The target was a carrier domain-containing protein from Kibdelosporangium phytohabitans, possibly a single domain of the full protein. Its binding site spanned helices and adjoining loops, where hydrophobic side chains lay among acidic ones.

Target sequence: MTETLDKRVVTETVAATARMICAEQPDVPEPNSVADLDSFSMVQIILELENIYHVRLLESLEEFDGAEFSELADIIVESAARNQNMG

The starting binder was a 125-residue nanobody: QVQLQESGGGLVQPGGSLRLSCAASGFIALIFAMGWFRQAPGKEREFVAASNILDGSTNYADSVKGRFTISTDNAKNTVYLQMNSLNSGDTAVYYCAASKILFGVPDGEEEYKYWGQGTQVTVSS

In silico complex, binder last:
Amino acid sequence: MTETLDKRVVTETVAATARMICAEQPDVPEPNSVADLDSFSMVQIILELENIYHVRLLESLEEFDGAEFSELADIIVESAARNQNMG
Amino acid sequence: QVQLQESGGGLVQPGGSLRLSCAASGFIALIFAMGWFRQAPGKEREFVAASNILDGSTNYADSVKGRFTISTDNAKNTVYLQMNSLNSGDTAVYYCAASKILFGVPDGEEEYKYWGQGTQVTVSS
């Protein structure tokens, strides 16, 4: 896949993935942002996004300090762009 | 942001035991390690013990190995420190700390971004 990622589309995918992961767990409310998550849910969401976008994201979490899904989408867009430049 | 609430401190005789707890709340999505530091009056804060809350791996300062045990309850985002065989050298304010480090168990203060207010442990003969 060599498509340039659209941040708006990626943000919607991040939000949808977060809602799906949290809905599968008992007593976990629907998240509106990264700030609503616990660290276990966060890792599951990141692993799913790695599968969707074929990028490595876990290592970026140590330097990530955003609270919004759009800020997580920035990391995905940047990571995908790096992969294209290495190709 | 992230709130860390310590409890369990107190006064204990030499040879006694205490169990400290620290609950993390707020924006905890990026908290992957939690642990304990301590500071005696007039001394620099020093590492005691920490755990990676995702995989349960642990790290202990040499001065507490075999006497202190760290454990976690991930459902409650809580870390515990069981302190046995206490001596006067363990008297300090104990601080809970939390880190964004995803793998490994850091022992440096600079790796821990969030800190509790501390709980006093006093070992008195």

Every structure and binding outcome described here was predicted by computation, and none was measured. Residues are numbered sequentially along each chain, not by an antibody scheme.

At the start, the binder's CDR1 loop supplied most of the interface, lying against target residues that included V34, L37, S39, M42, V43, L61 and F64. CDR3 reached the target's L58, E62 and F64. Each variant was made from, and compared with, the best design so far, called the working design.

The first variant changed L to F at position 102 and F to Y at position 103, both in CDR3, and its predicted affinity was compromised. L102 had packed against the target's L58 and E62 and made a backbone hydrogen bond to E62, whereas F102 kept only the L58 contact. Position 103 merely grazed the target with either ring. The lost hold on E62 was a plausible cause, although the replacements were not separated here. Neither was kept.

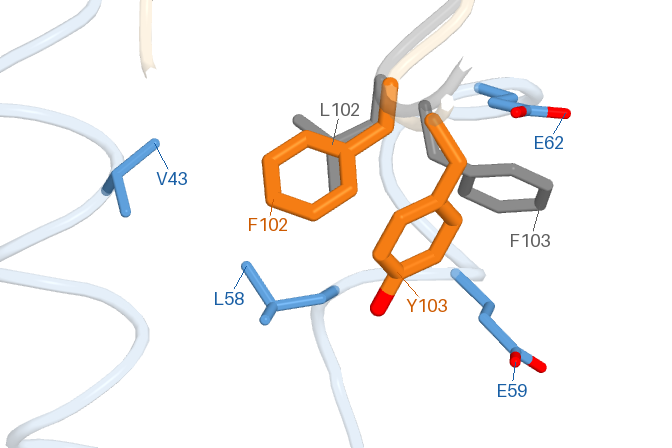
L to F at position 102 and F to Y at position 103 near target L58, E59 and E62, with old side chains gray, new ones orange and target residues blue. In every panel, a dashed line is a polar contact in that particular model; the text goes by what most predictions agree on, which may be fewer bonds.

Replacing L with I at position 30, L with Y at position 54 and I with S at position 101 weakened predicted binding. In CDR1, L30 had rested on the target's M42 and F64, while L54 in CDR2 and I101 in CDR3 had been marginal to the interface. The variant could not be placed reliably on the target, so no single replacement could be blamed, and all were dropped.

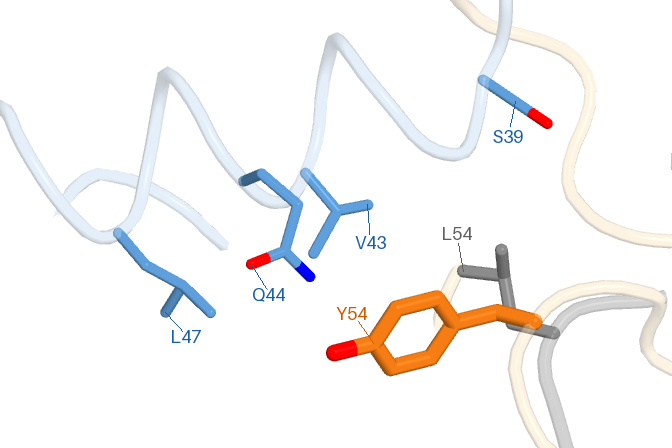
L to Y at position 54, with target S39, V43, Q44 and L47.

Relative to the working design, F to I at position 27 with F to V at position 32 made the modelled interaction far weaker. Both CDR1 rings had covered largely nonpolar surface, F27 over the target's V34, A35, G66 and A67, and F32 over its S39, V43 and L61. Smaller, branched side chains probably could not fill the same space, though there was no dependable pose to confirm this. Both phenylalanines stayed.

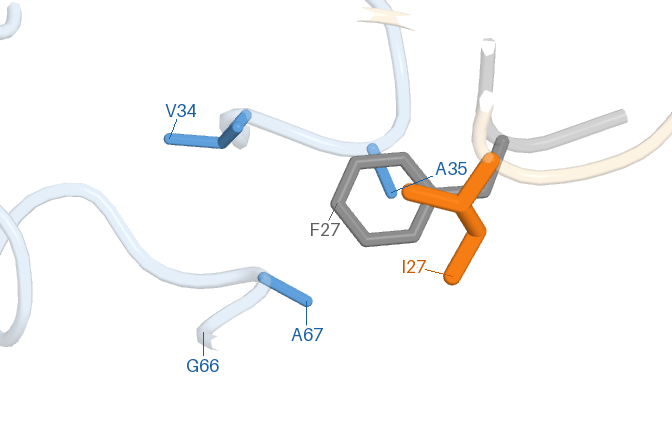
F to I at position 27, with target V34, A35, G66 and A67.

With I to F at position 101 on the binder, computed binding went down. I101 had only brushed the target's E62, and the phenylalanine found no stable contact, although the binder's L54 gained packing against target V43. The contacts did not readily explain the decline, and the replacement was set aside.

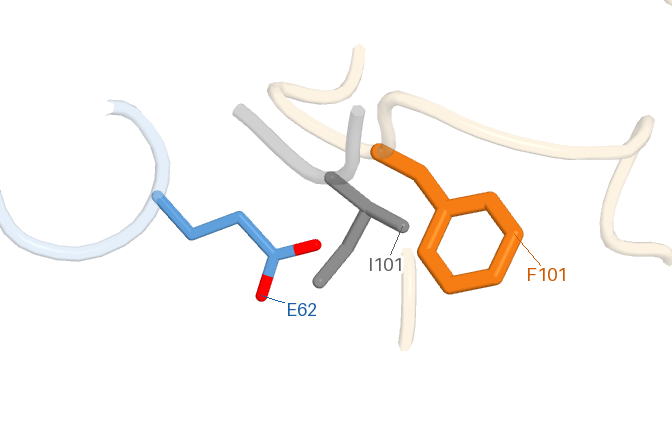
I to F at position 101, with target E62.

When the binder was given A to S at position 29, L to M at position 30 and K to D at position 100, it was expected to bind far less strongly. A29 had shared a backbone hydrogen bond with the target's L37, A29 and L30 had both packed against its M42, and K100 had lain against its E62 while bonding to the F64 backbone. No trustworthy pose emerged. An aspartate beside E62 could have been repelled, and its side chain could not donate that hydrogen bond, but the CDR1 replacements may also have contributed. None was retained.

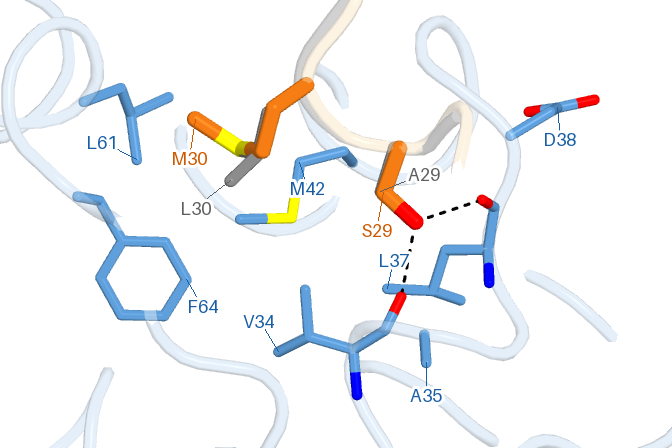
A to S at position 29 and L to M at position 30, with target L37, M42, F64 and their neighbours.

For L to Y at position 102 alone, predicted affinity was reduced. Like the earlier phenylalanine, tyrosine kept contact with the target's L58 but lost both the packing and the backbone hydrogen bond with E62. New contact between the binder's L54 and target V43 did not compensate. An aromatic ring seemed to fit this part of CDR3 less well than leucine, and the starting sequence remained the working design.

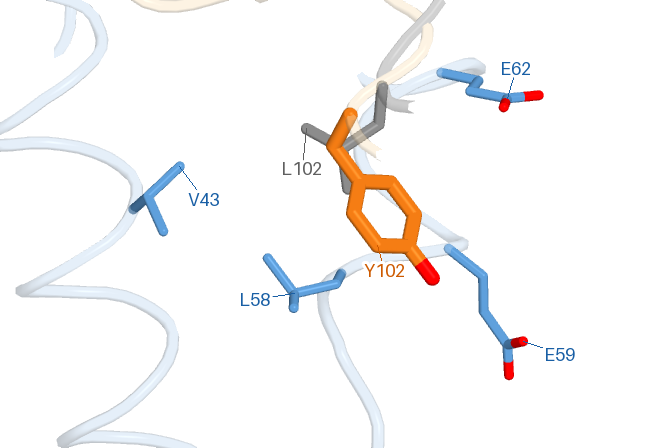
L to Y at position 102, with target V43, L58, E59 and E62.

Changing I to K at position 101 strengthened predicted binding. The lysine, like the isoleucine, made only glancing contact with the target's E62. Elsewhere, the binder's L54 and F103 gained packing against target V43 and L58 respectively, while its A29 lost contact with M42. A positive charge near an acidic stretch may have suited this position better than the hydrophobic isoleucine or phenylalanine, although no salt bridge appeared in this model. The variant became the working design.

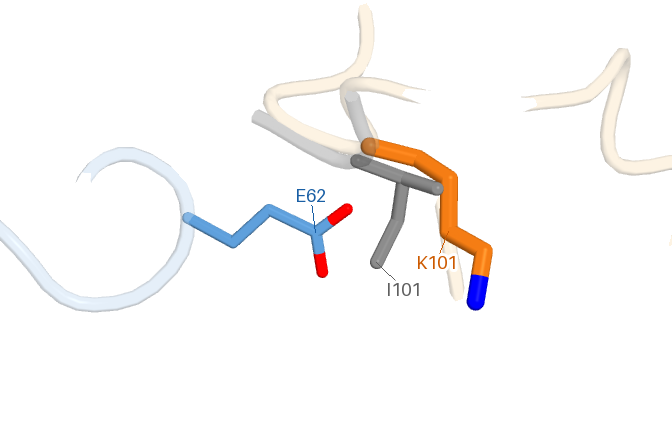
I to K at position 101, with target E62.

Compared with that design, L to A at position 30 made the computed interaction weaker. Leucine had packed against the target's M42 and F64, whereas alanine scarcely reached L61 and F64. The binder also lost the backbone bond from A29 to target L37 and the packing of F103 against target L58. A methyl group was probably too short to seat CDR1 on this hydrophobic patch, and L30 was kept.

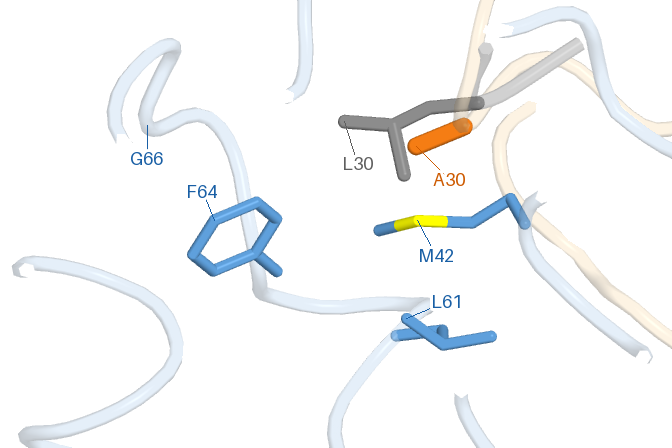
L to A at position 30, with target M42, L61, F64 and G66.

With I to T at position 28, N to I at position 52 and K to Q at position 100, predicted binding went up. Lysine at position 100 had bonded to the backbone of the target's F64, while glutamine bonded to the backbones of both L61 and F64 and packed against E62. T28 gave up the isoleucine's packing against target D38 and only skimmed L37 and S39. Position 52, in CDR2, had no lasting contact before or after.

Nearby, the binder's K101 formed a salt bridge with target E62, I53 met target F40, and L102 met target L61. L102 lost its packing against E62, and the backbone bond between A29 and target L37 was lost too. Glutamine's amide is well suited to exposed backbone, but the gain could not be assigned to one replacement. All three were carried forward.

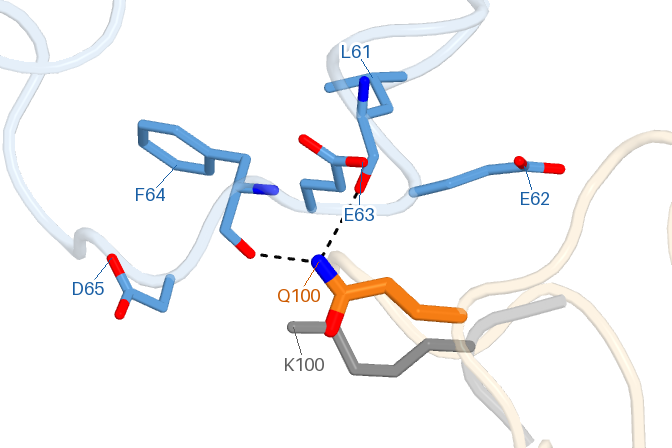
K to Q at position 100, with target L61, E62, E63, F64 and D65.

Once edited by A to G at position 33 and G to E at position 104, the binder was expected to bind more strongly. Neither position, in CDR1 and CDR3 respectively, held a steady contact before or after. Among their neighbours, F32 gained packing against target M42, I53 against target S39 and L102 against target E62. Meanwhile L30 lost the target's M42, and L54 lost its F40 and V43. The effect was presumably indirect, perhaps through loop shape, and the pair entered the working design together.

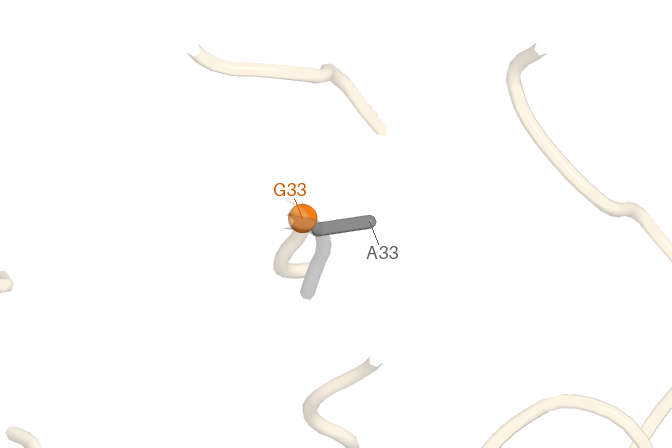
A to G at position 33, with no target residue close enough to be drawn.

Predicted affinity for A to G at position 29 was compromised. The alanine had packed against the target's V34 and L37, and glycine exchanged those contacts for a backbone hydrogen bond with L37. The small hydrophobic contact was apparently worth more than that bond, or glycine may have made CDR1 too flexible. A29 stayed.

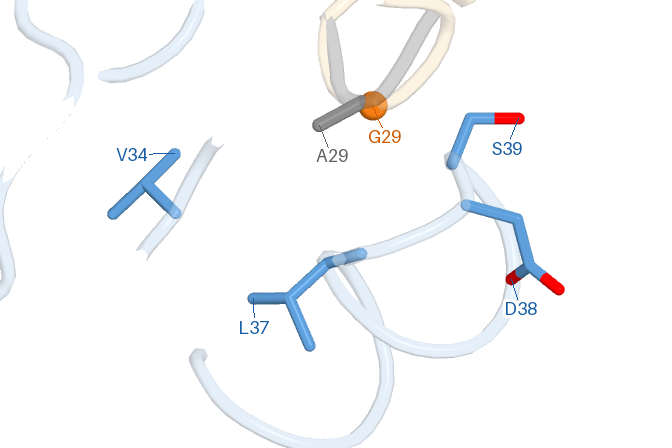
A to G at position 29, with target V34, L37, D38 and S39.

The replacement of L to K at position 30 weakened modelled binding. Lysine kept the leucine's contact with the target's F64, added packing against E62 and bonded to the backbones of L61, E62 and F64. The binder's A29 and N77 also gained hydrogen bonds, to target L37 and S39. However, Q100 lost its bonds to L61 and F64 and its packing against E62. The lysine appeared to displace Q100 from the same stretch of backbone while bringing a charge into a hydrophobic spot. It was not adopted.

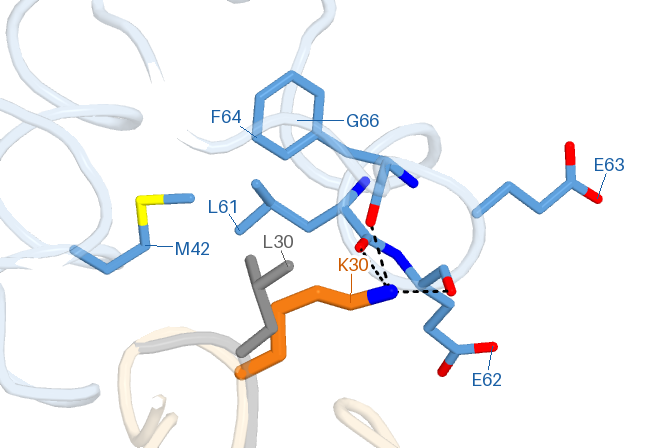
L to K at position 30, with target M42, L61, E62, F64 and their neighbours.

Relative to the working design, F to H at position 32 made the predicted interaction far weaker. F32 had sat against the target's S39, M42, V43 and L61, whereas histidine only grazed S39, V43 and L61. The binder's I53 also lost contact with S39. A smaller, more polar ring was probably a poor match for this mostly hydrophobic surface, and F32 was retained.

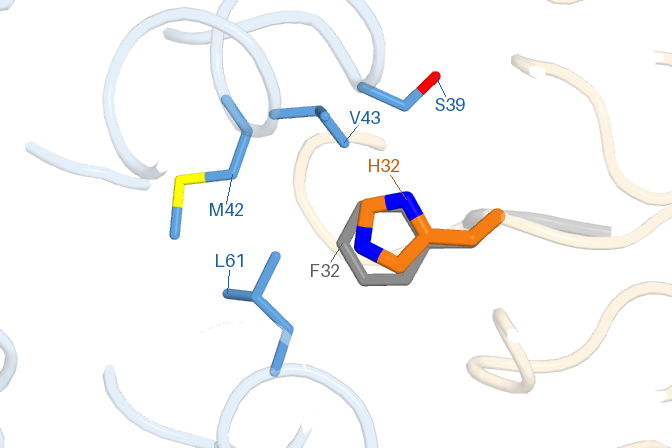
F to H at position 32, with target S39, M42, V43 and L61.

With F to D at position 27 on the binder, computed binding fell. The ring had covered the target's V34, A35 and A67, and aspartate made no consistent contact. A short, charged side chain presumably had little to offer these nonpolar residues. The working design was unchanged.

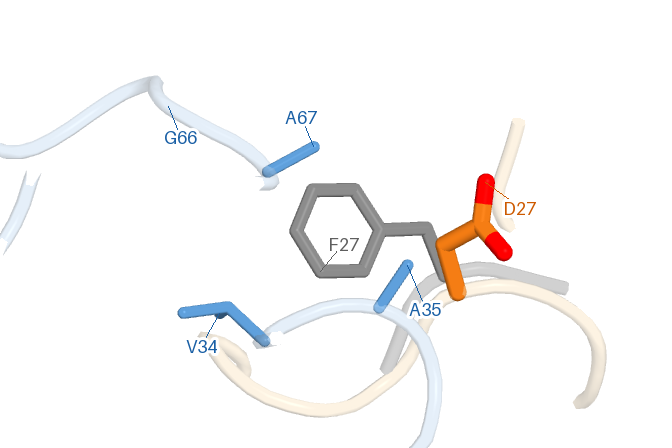
F to D at position 27, with target V34, A35, G66 and A67.

When the binder carried Q to F at position 100, it was predicted to bind far less strongly. Glutamine's hydrogen bonds to the target's L61 and F64 backbones disappeared, and its packing against E62 dwindled to a light touch. The binder's F103 lost E62 as well. Because a phenyl ring cannot make those bonds, the result suggested that this position depended on a polar group able to reach the backbone. Q100 was kept.

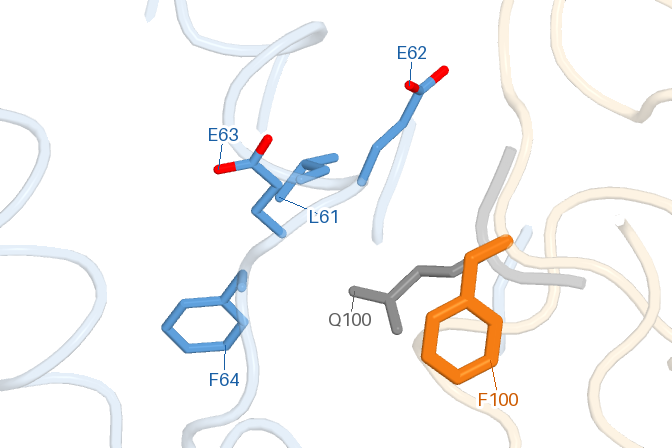
Q to F at position 100, with target L61, E62, E63 and F64.

For F to D at position 32, I to Y at position 53 and F to N at position 103 together, predicted affinity was severely compromised. F32 had occupied the patch around the target's M42 and V43, I53 had packed against its S39 and V43, and F103 against its L58, E59 and E62. The variant had no reliable bound arrangement. Disturbed hydrophobic packing across all three loops was a likely reason, but the share of each replacement was unknown, and all were discarded.

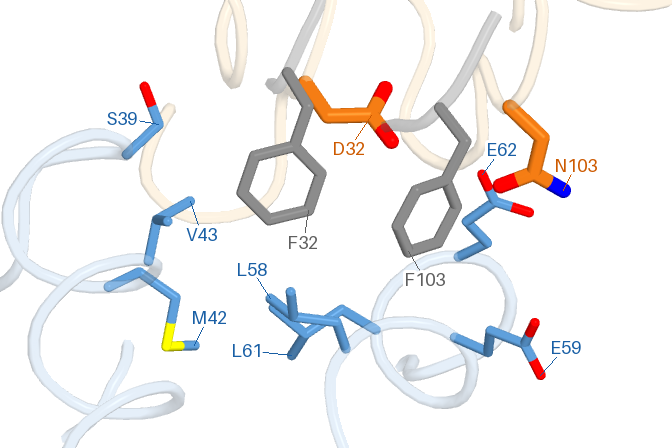
F to D at position 32 and F to N at position 103, laid onto the earlier design's pose, with target residues including M42, V43, L58 and E62.

Changing I to V at position 31, Q to K at position 100 and E to G at position 104 greatly weakened predicted binding. V31 preserved the backbone hydrogen bond to the target's S39, and position 104 still had no stable contact. K100 bonded to the backbone of target F64 but lacked glutamine's bond to L61 and its packing against E62, and the binder's F103 also lost E62. This was consistent with a preference for glutamine at position 100, without isolating it. The variant was rejected.

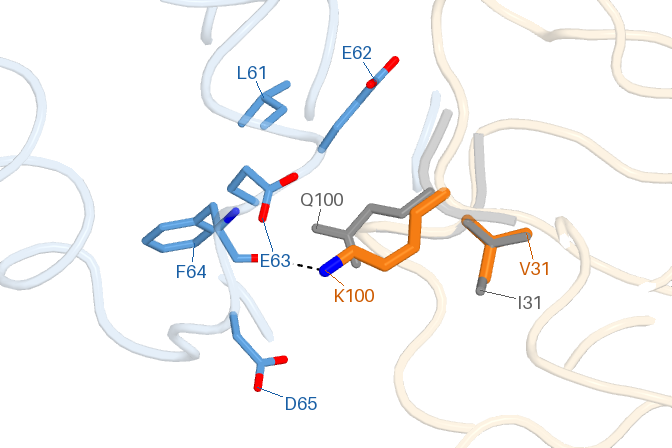
Q to K at position 100 and I to V at position 31, with target L61, E62, E63, F64 and D65.

Against the working design, F to Y at position 32 made the modelled interaction weaker. Tyrosine still packed against the target's S39, V43 and L61 but lost M42, while the binder's L30 gained contact with target D65. The penalty was smaller than for histidine, suggesting that the six-membered ring preserved much of the fit but that the added hydroxyl was poorly accommodated. F32 remained.

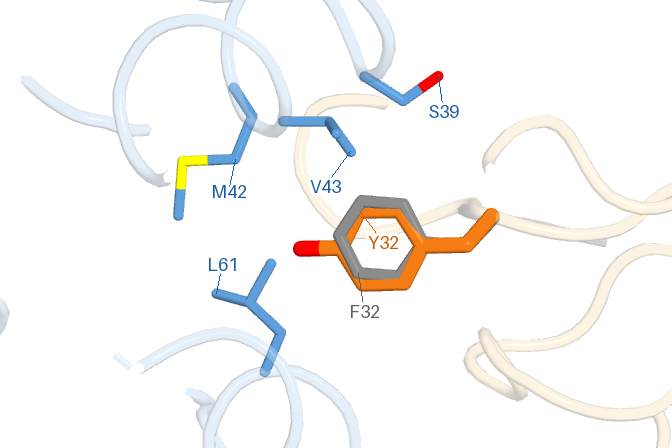
F to Y at position 32, with target S39, M42, V43 and L61.

The best design overall was therefore the one reached in the tenth variant. It carried I to T at position 28, A to G at position 33, N to I at position 52, K to Q at position 100, I to K at position 101 and G to E at position 104. It was predicted to bind far better than the starting nanobody, with a confidently modelled interface.

Final sequence: QVQLQESGGGLVQPGGSLRLSCAASGFTALIFGMGWFRQAPGKEREFVAASIILDGSTNYADSVKGRFTISTDNAKNTVYLQMNSLNSGDTAVYYCAASQKLFEVPDGEEEYKYWGQGTQVTVSS

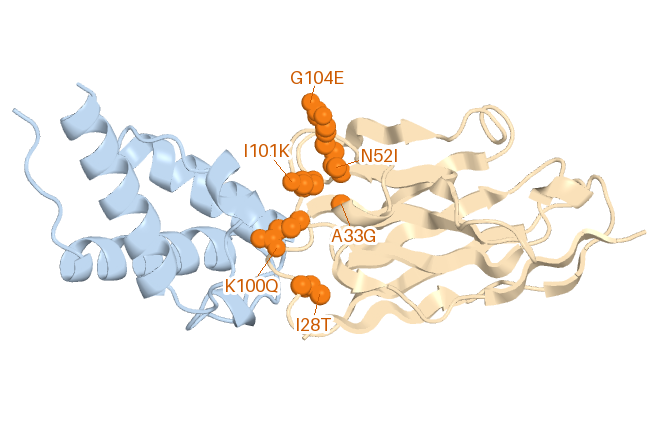
The whole final complex, with the target pale blue, the binder pale orange and side chains that differ from the start as orange spheres.

Taken together, the predictions favored a binder that laid a hydrophobic CDR1 across the target's nonpolar surface. They called for phenylalanine at position 32 against the target's M42, V43 and L61, and another at position 27 over its V34, A35 and A67. Alanine was preferred at position 29 beside target V34 and L37, and leucine at position 30 on target F64. A backbone bond from I31 to target S39, and CDR2's I53 against S39 and V43, completed that side of the interface.

In CDR3, the predictions favored glutamine at position 100 to bond with the target's L61 and F64 backbones, lysine at position 101 near its acidic E62, and L102 and F103 to pack around its L58 and E62. T28, G33, I52 and E104 were supported only as members of combinations. The models disfavored smaller or more polar side chains at the CDR1 packing positions, and aromatic rings at positions 100 to 102. They also did not reward extra hydrogen bonds that came at the expense of existing packing or of the backbone contacts made by Q100.